# Fitting a nanobody to Kurthia thioredoxin, one swap at a time

A lysine sits in a short helix of thioredoxin from Kurthia, offering a binder both a positive charge and a long, greasy stem. Around it lie a second helix and a patch of strand and loop, which together made up the site for this nanobody.

Target sequence: MSILHITNPQQINEQVATNKMVVLNFWATWCGPCRMFAEVLEQLDDNNDDIQVLKVNVDEHPEISEKFDVMGIPHTRVILNNSMYEPLVGHIPLEQLEPMLRSEIDGQ

Starting nanobody: QVQLQESGGGLVQAGGSLRLSCAVSGIIFSTYFMYWYRQAPGKQRELVAIIFPNGTTDYADSAKGRFTISRDNTKNTVYLQMDNLKPEDTAVYYCNAWDSVNDYWGQGTQVTVSS

The predicted pose of the binder on its target:
Amino acid sequence: MSILHITNPQQINEQVATNKMVVLNFWATWCGPCRMFAEVLEQLDDNNDDIQVLKVNVDEHPEISEKFDVMGIPHTRVILNNSMYEPLVGHIPLEQLEPMLRSEIDGQ
Amino acid sequence: QVQLQESGGGLVQAGGSLRLSCAVSGIIFSTYFMYWYRQAPGKQRELVAIIFPNGTTDYADSAKGRFTISRDNTKNTVYLQMDNLKPEDTAVYYCNAWDSVNDYWGQGTQVTVSS
């Protein structure tokens, strides 16, 4: 799967409707921890065909960030079975993130 | 002309339930993200719940487990089922329709929860 950079919220709605899990990440170029987390998200997407990663640049799309109640970055929302999970804030190593997400998918 | 009309507000005792409705006209409802917001006196407006065009939902922490947002695209209506109401839920509740270009708001409906 390729990571998708979101320019409008209809893309989020479409991807949620067509993928088992969506990982929606809010980031900005000035955000140091976002760079580290971007590497984690690339590996997550590469390793998992049933997880679609979406990225929203908060500087380019502040209106999307506001409507999703984003207060700080990196901010990540996991969407599975038409439900958004609690926000994940900050950098999370792949060895923590991937098993957590696999557990949620496999428990479905 | 775009109209969002909230209804179902009122006075309820703590622990009670209310169901808010928002009837929408003048847009292609099925393509809009629908929201409930609330504003208590002297406080900033806060998000309560979101429902995507496809039915995916999200809730503020204060609403999780007690409130349920739903939509009926055949009736152009979004709902907020509010259970186990608390005095802290007292506010004007606003319906909001958003598609990234347009941002439409209802006039609000008062919910008052007495102890």

Every structure and outcome here was computed, and none has been checked by experiment. Residues are numbered sequentially along each chain, without an antibody numbering scheme.

In the starting model, the target's lysine, Lys67, met the nanobody's Tyr35 in CDR1 and Asn96, Trp98 and Asp103 in CDR3. CDR2 stretched from the target's Asn13, across Phe68 and Met84, to Arg77. Each trial made one swap in the nanobody and was compared with the parent sequence, meaning the leading design at that point.

## Trial 1: Asp58Ser

Asp58Ser, in CDR2, was predicted to be helpful and entered the parent sequence. The aspartate had formed a salt bridge with the target's Arg77 and rested against Met84. Serine kept both partners, hydrogen bonding to Arg77 and also to the Met84 backbone. Although the binder's Phe52 and Thr56 each gave up a contact, a small hydroxyl apparently suited this spot better than a charge.

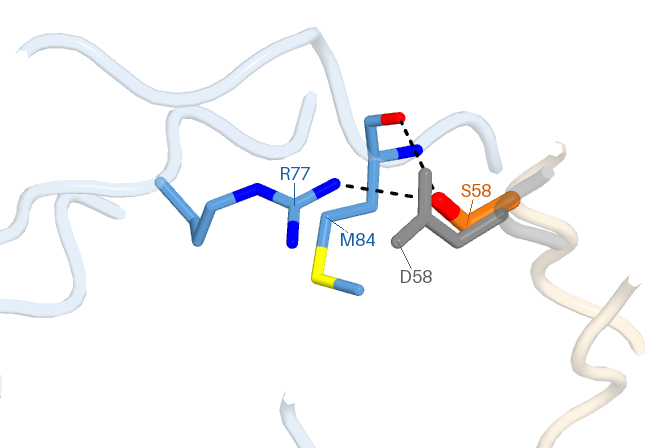
Asp58Ser beside Arg77 and Met84, with the old side chain in gray, the new one in orange and target residues in blue. The close-ups each come from a single predicted structure, whose polar contacts are dashed; the discussion ignores those that don't recur across predictions.

## Trial 2: Phe52Val

With Phe52Val, the modelled interface deteriorated sharply. In the parent sequence, this CDR2 ring lay against the target's Phe68, Ile79 and Met84, whereas the valine variant could not be placed reliably. Valine is also hydrophobic, but was probably too short to span that patch.

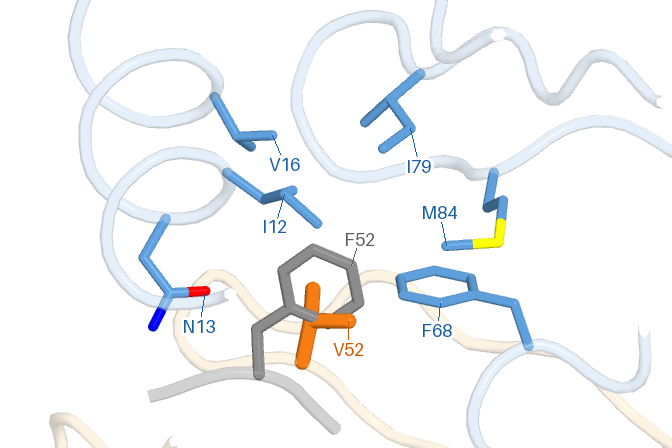
Phe52Val among the target's Ile12, Phe68, Ile79 and Met84.

## Trial 3: Ser100Gly

Ser100Gly made the nanobody more likely to bind, by the model, and was carried forward. The CDR3 serine had leaned on the target's Pro9, which glycine only grazed. However, the binder's neighbouring Asp99 gained a backbone hydrogen bond to the target's Gln10. Removing the side chain may have let the loop settle against the helix.

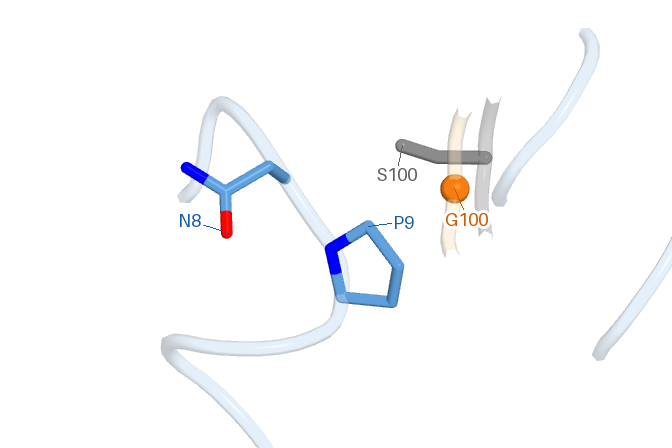
Ser100Gly next to the target's Asn8 and Pro9.

## Trial 4: Pro53Tyr

Pro53Tyr was predicted to be very harmful. Proline had nestled against the target's Asn13, but tyrosine hardly reached it, and the binder's Asn54 lost its hydrogen bonds to that same residue. A new contact between the binder's Phe33 and the target's Phe68 did not compensate. The proline probably shaped the CDR2 turn that presented Asn54.

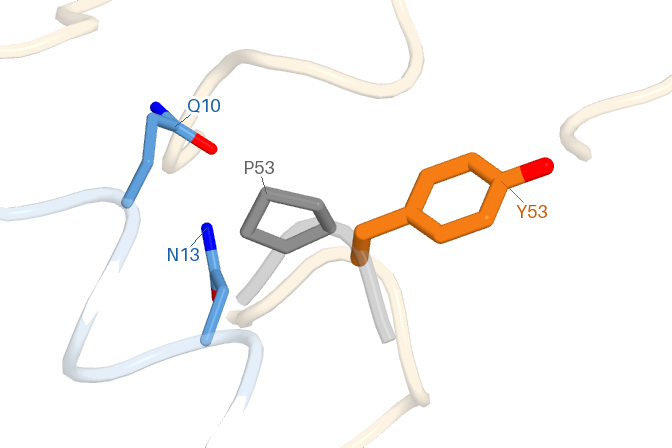
Pro53Tyr near the target's Gln10 and Asn13.

## Trial 5: Ser58Ile

After Ser58Ile, the nanobody was far less likely to bind, by the model, and had no dependable docked position. Serine had hydrogen bonded to the target's Arg77 while touching Met84. Isoleucine cannot make that side-chain bond, and its branched bulk may have crowded the arginine.

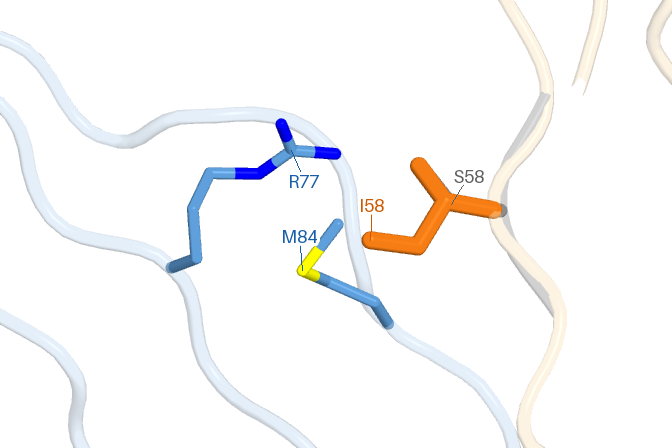
Ser58Ile overlaid on the parent's pose, with the target's Arg77 and Met84.

## Trial 6: Ser58Asn

The swap Ser58Asn was predicted to be harmful. Like serine, asparagine hydrogen bonded to the target's Arg77 and touched Met84, and it also bonded to the Met84 backbone. These contacts do not explain the decline, though the larger side chain may have fitted less comfortably.

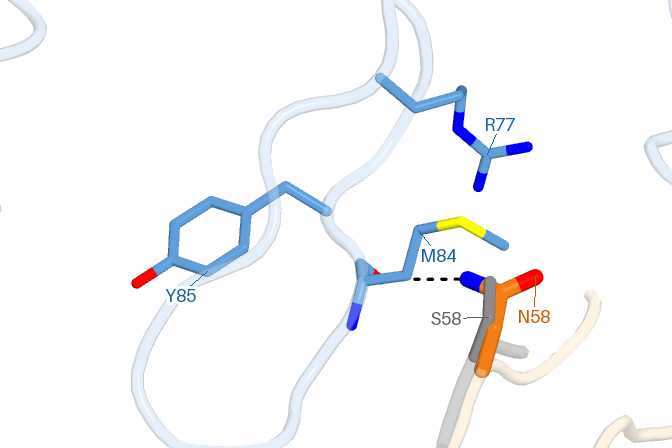
Ser58Asn with the target's Arg77, Met84 and Tyr85.

## Trial 7: Thr56Asp

Thr56Asp caused the modelled interface to deteriorate badly, leaving the complex's arrangement uncertain. The CDR2 threonine had fitted against the target's Val16, Asn82 and Ser83. Aspartate lacks its methyl group and would bring a charge close to the valine, probably a poor exchange.

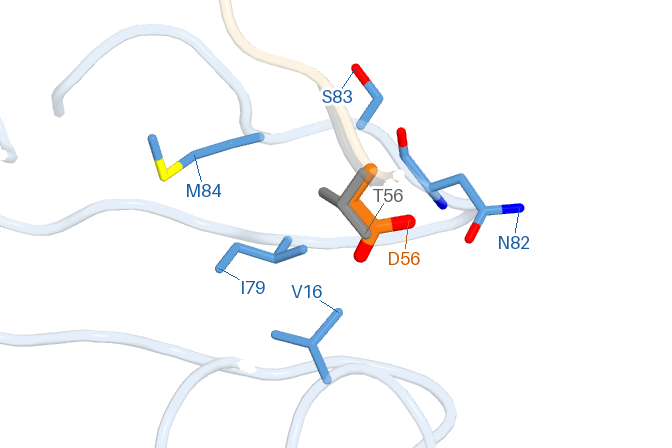
Thr56Asp overlaid on the parent's pose, near the target's Val16, Asn82 and Ser83.

## Trial 8: Pro53His

Pro53His left the nanobody much less likely to bind, by the model. Where proline had sat against the target's Asn13, histidine yielded no trustworthy complex to inspect. As with tyrosine, a bulky ring replaced a compact, rigid residue, suggesting that this turn depended on proline's shape.

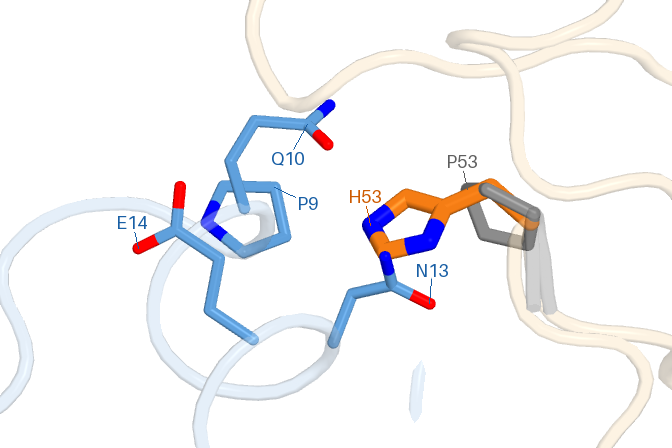
Pro53His overlaid on the parent's pose, near the target's Pro9, Gln10, Asn13 and Glu14.

## Trial 9: Asp103Gly

For Asp103Gly, the predicted effect was severely harmful. The swap removed a CDR3 salt bridge to the target's Lys67, and the model no longer settled on a binding position. The lost charge pairing is the simplest explanation, although glycine could also have loosened the loop.

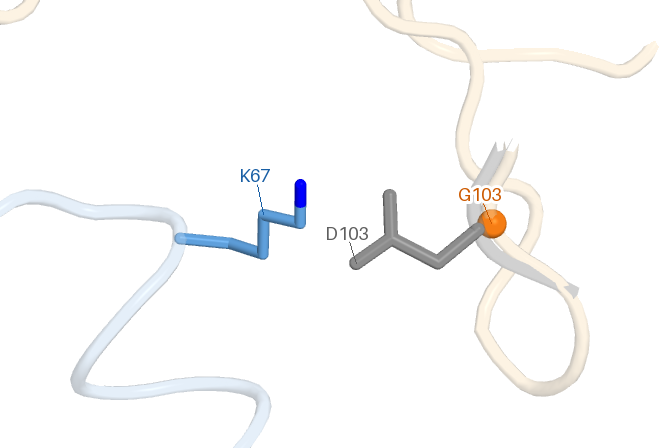
Asp103Gly overlaid on the parent's pose, opposite the target's Lys67.

## Trial 10: Asp99Thr

Under Asp99Thr, the modelled interface deteriorated greatly. The aspartate's backbone hydrogen bond to the target's Gln10 disappeared, and threonine merely brushed Pro9 and Gln10. The binder's Trp98 also traded its contact with the target's Glu63 for one with Phe68. Since threonine has the same backbone atoms, the swap probably shifted the CDR3 loop.

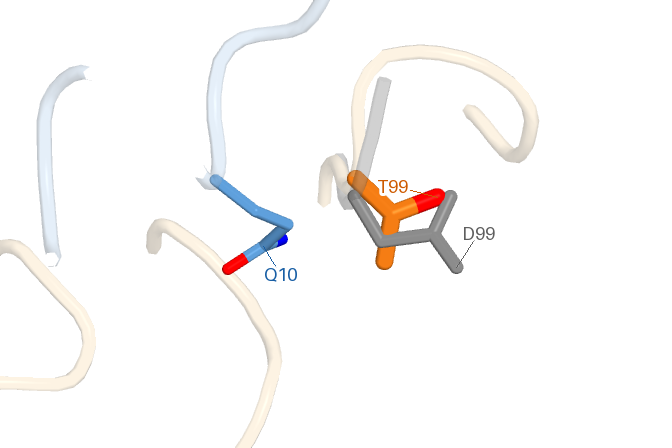
Asp99Thr beside the target's Gln10.

## Trial 11: Asn96Tyr

Asn96Tyr was predicted to do great harm. Asparagine, at the base of CDR3, had hydrogen bonded to the target's Lys67, while the tyrosine variant gave no credible docking. A large ring may not have fitted where the binder's Tyr35, Trp98 and Asp103 already surrounded the lysine.

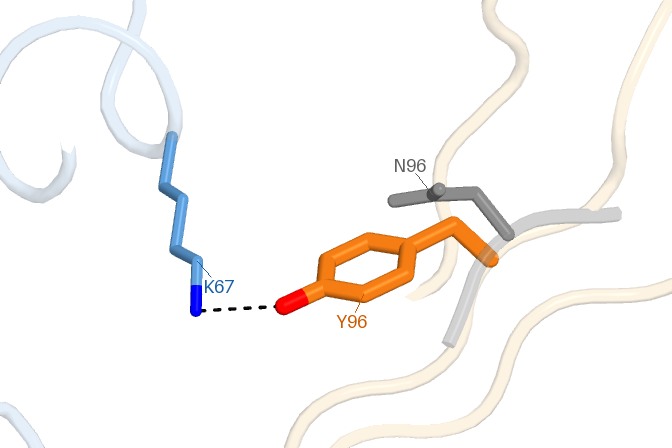
Asn96Tyr facing the target's Lys67.

## Trial 12: Thr56Ser

Thr56Ser made binding far less likely, by the model, with no reliable placement on the target. Serine retains the hydroxyl and lacks only a methyl group of the threonine that had touched the target's Val16, Asn82 and Ser83. Together with the aspartate result, this suggested that threonine's branched shape mattered, beyond its polarity.

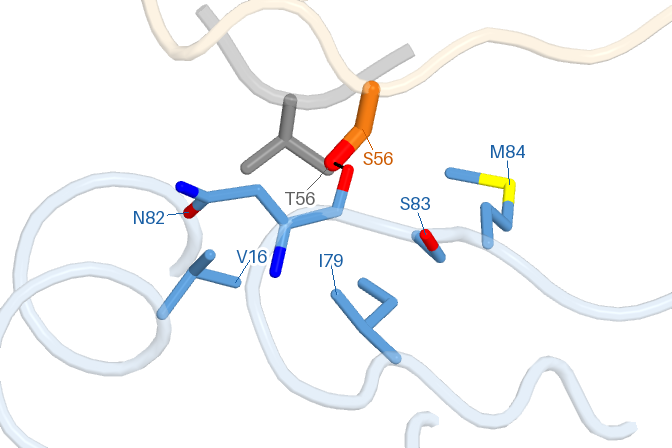
Thr56Ser among the target's Val16, Ile79, Asn82, Ser83 and Met84.

## Trial 13: Asn96Glu

With Asn96Glu, the modelled interface deteriorated. Glutamate replaced asparagine's hydrogen bond to the target's Lys67 with a salt bridge and close side-chain contact, which leaves the decline unexplained. Perhaps the longer side chain fitted awkwardly, or a lysine already paired with the binder's Asp103 had little use for another acid.

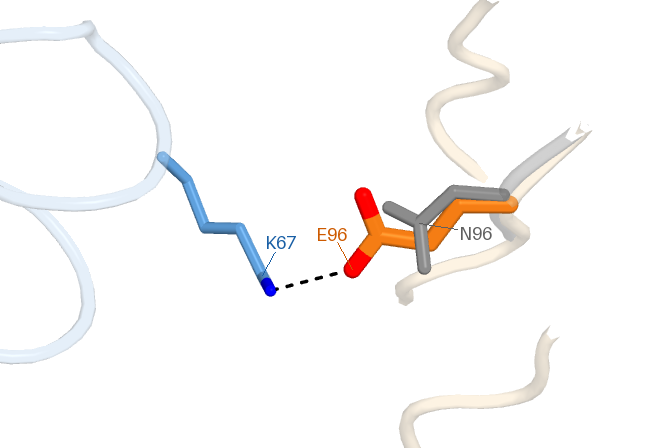
Asn96Glu alongside the target's Lys67.

## Trial 14: Trp98Ser

Trp98Ser was predicted to be highly harmful, and the variant found no convincing place on the target. The CDR3 tryptophan had bridged both helices of the site, touching Pro9 on one and Glu63, Ile64 and Lys67 on the other. Serine presumably left most of that surface uncovered.

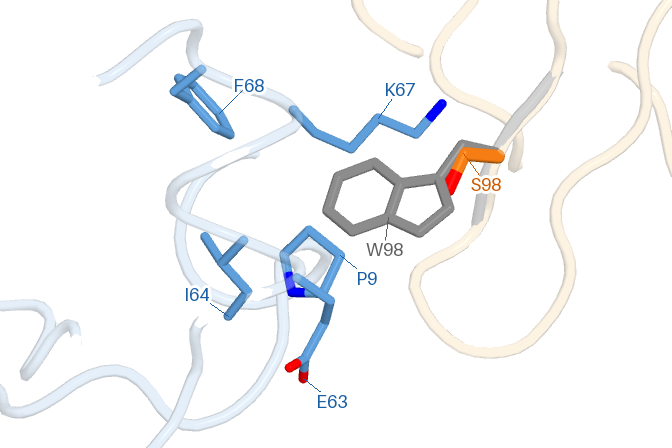
Trp98Ser overlaid on the parent's pose, with the target's Pro9, Glu63, Ile64 and Lys67.

## Trial 15: Ser58Val

The Ser58Val variant was much less likely to bind, by the model, and its orientation was unresolved. Valine, like isoleucine, could not replace serine's hydrogen bond to the target's Arg77, however well it might suit Met84. The series suggested that polarity mattered most here, followed by small size.

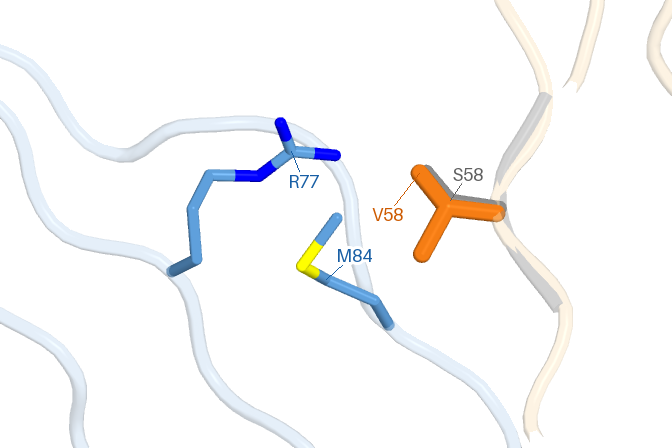
Ser58Val overlaid on the parent's pose, beside the target's Arg77 and Met84.

## Trial 16: Ile50Phe

Ile50Phe improved the modelled interface and joined the parent sequence. The CDR2 isoleucine had only skimmed the target's Lys67 and Met84, whereas phenylalanine pressed against Phe68 and Met84. The binder's Phe52 exchanged the target's Ile79 for Ile12 and Asn13, and its Thr56 regained a hydrogen bond to Asn82. The larger ring probably filled spare room over the hydrophobic patch.

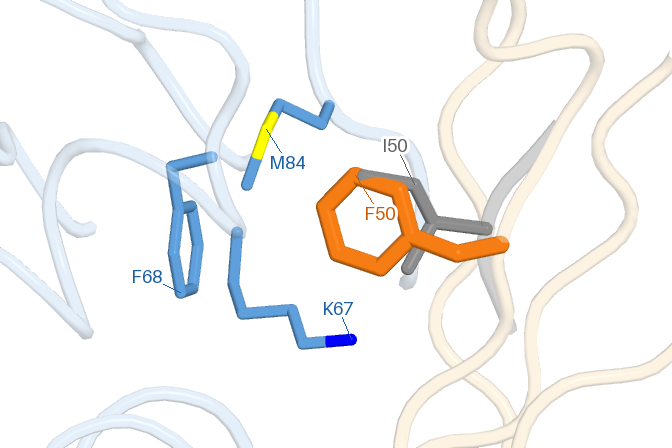
Ile50Phe with the target's Lys67, Phe68 and Met84.

## Trial 17: Phe50Glu

Phe50Glu was predicted to be strongly harmful. Glutamate made only faint contact with the target's Phe68 and Met84, where the ring had rested, and formed no salt bridge with nearby Lys67. The binder's Tyr35 lost its hydrogen bond to the Lys67 backbone and its Leu47 parted from Asp69, though Phe52 recovered Ile79. A charge seemed ill suited to this oily surface.

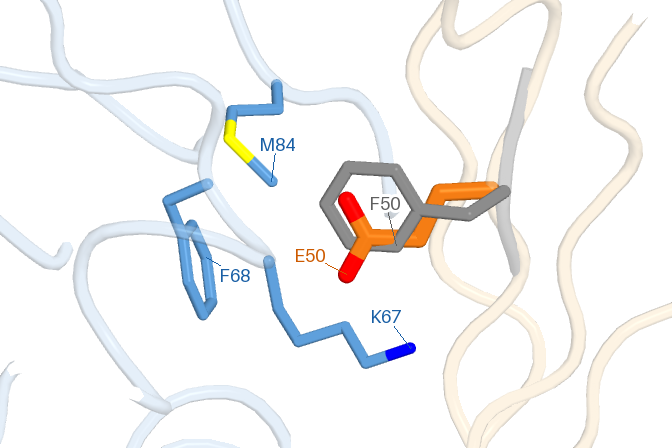
Phe50Glu near the target's Lys67, Phe68 and Met84.

## Trial 18: Gly55Thr

Gly55Thr was predicted to be harmless, but brought no clear gain, so the parent sequence kept glycine. Both residues had only glancing contact with the target's Asn82. This CDR2 position seemed to lie at the rim, with room for a side chain but little for it to do.

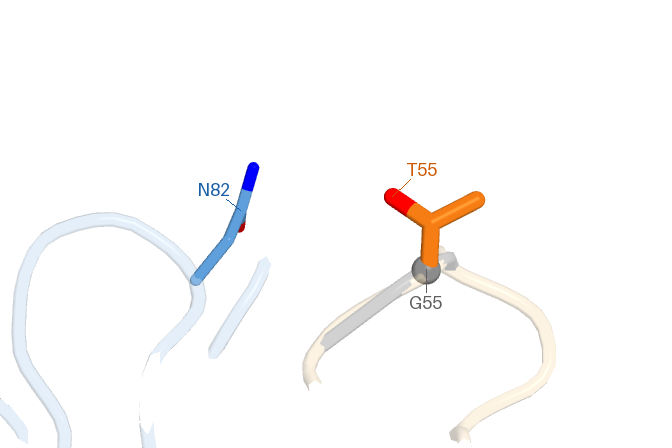
Gly55Thr next to the target's Asn82.

## Trial 19: Gly100Asn

Following Gly100Asn, the modelled interface deteriorated steeply. Asparagine made fuller contact with the target's Pro9 than glycine had, but the binder's Asp99 lost its backbone hydrogen bond to Gln10. The serine version had lacked that bond too, suggesting that a side chain here held the loop away from the helix.

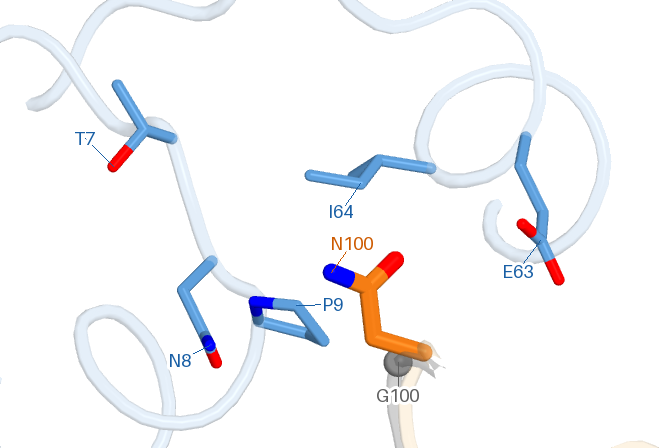
Gly100Asn near the target's Thr7, Asn8, Pro9, Glu63 and Ile64.

## What this target wants

The best design overall carried Ile50Phe/Asp58Ser/Ser100Gly. By the model, it was far more likely to bind than the starting nanobody, and its interface was predicted with confidence.

Final nanobody: QVQLQESGGGLVQAGGSLRLSCAVSGIIFSTYFMYWYRQAPGKQRELVAFIFPNGTTSYADSAKGRFTISRDNTKNTVYLQMDNLKPEDTAVYYCNAWDGVNDYWGQGTQVTVSS

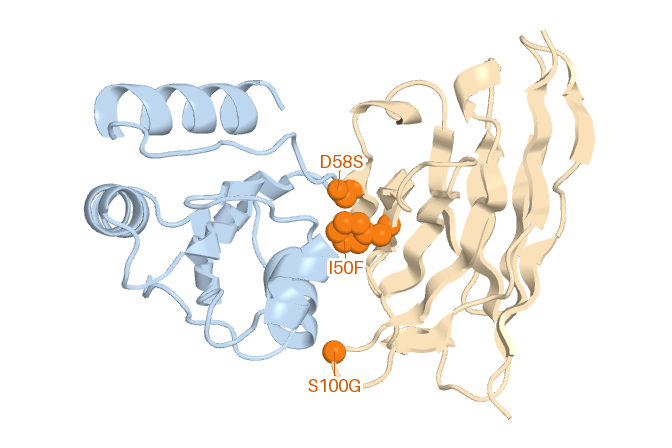
The final complex, with the target in pale blue, the binder in pale orange and the side chains that differ from the start as orange spheres.

The predictions favored large aromatic side chains over the target's hydrophobic surfaces: the binder's Phe50 and Phe52 against Phe68 and Met84, and its Trp98 between the helices. Around the target's Lys67, they favored an acid at binder position 103 and a compact, neutral amide at 96. Opposite Arg77, the small hydroxyl of the binder's Ser58 did best.

Loop shape appeared just as important. The model preferred the binder's Pro53 beside the Asn54 that bonded to the target's Asn13, its Thr56 against Val16, and its Asp99 and Gly100 for a backbone approach to Gln10. The binder's Tyr35 and Thr57 also made hydrogen bonds, but were never varied.

The changes to avoid, by these predictions, were shrinking the aromatics, putting acids at binder positions 50, 56 or 96, trimming Thr56, placing greasy branches at 58, and adding bulk at 53, 96 or 100. Even an extra contact or salt bridge could accompany a poorer prediction, so the model favored side chains that fitted their space and left their neighbours' bonds intact.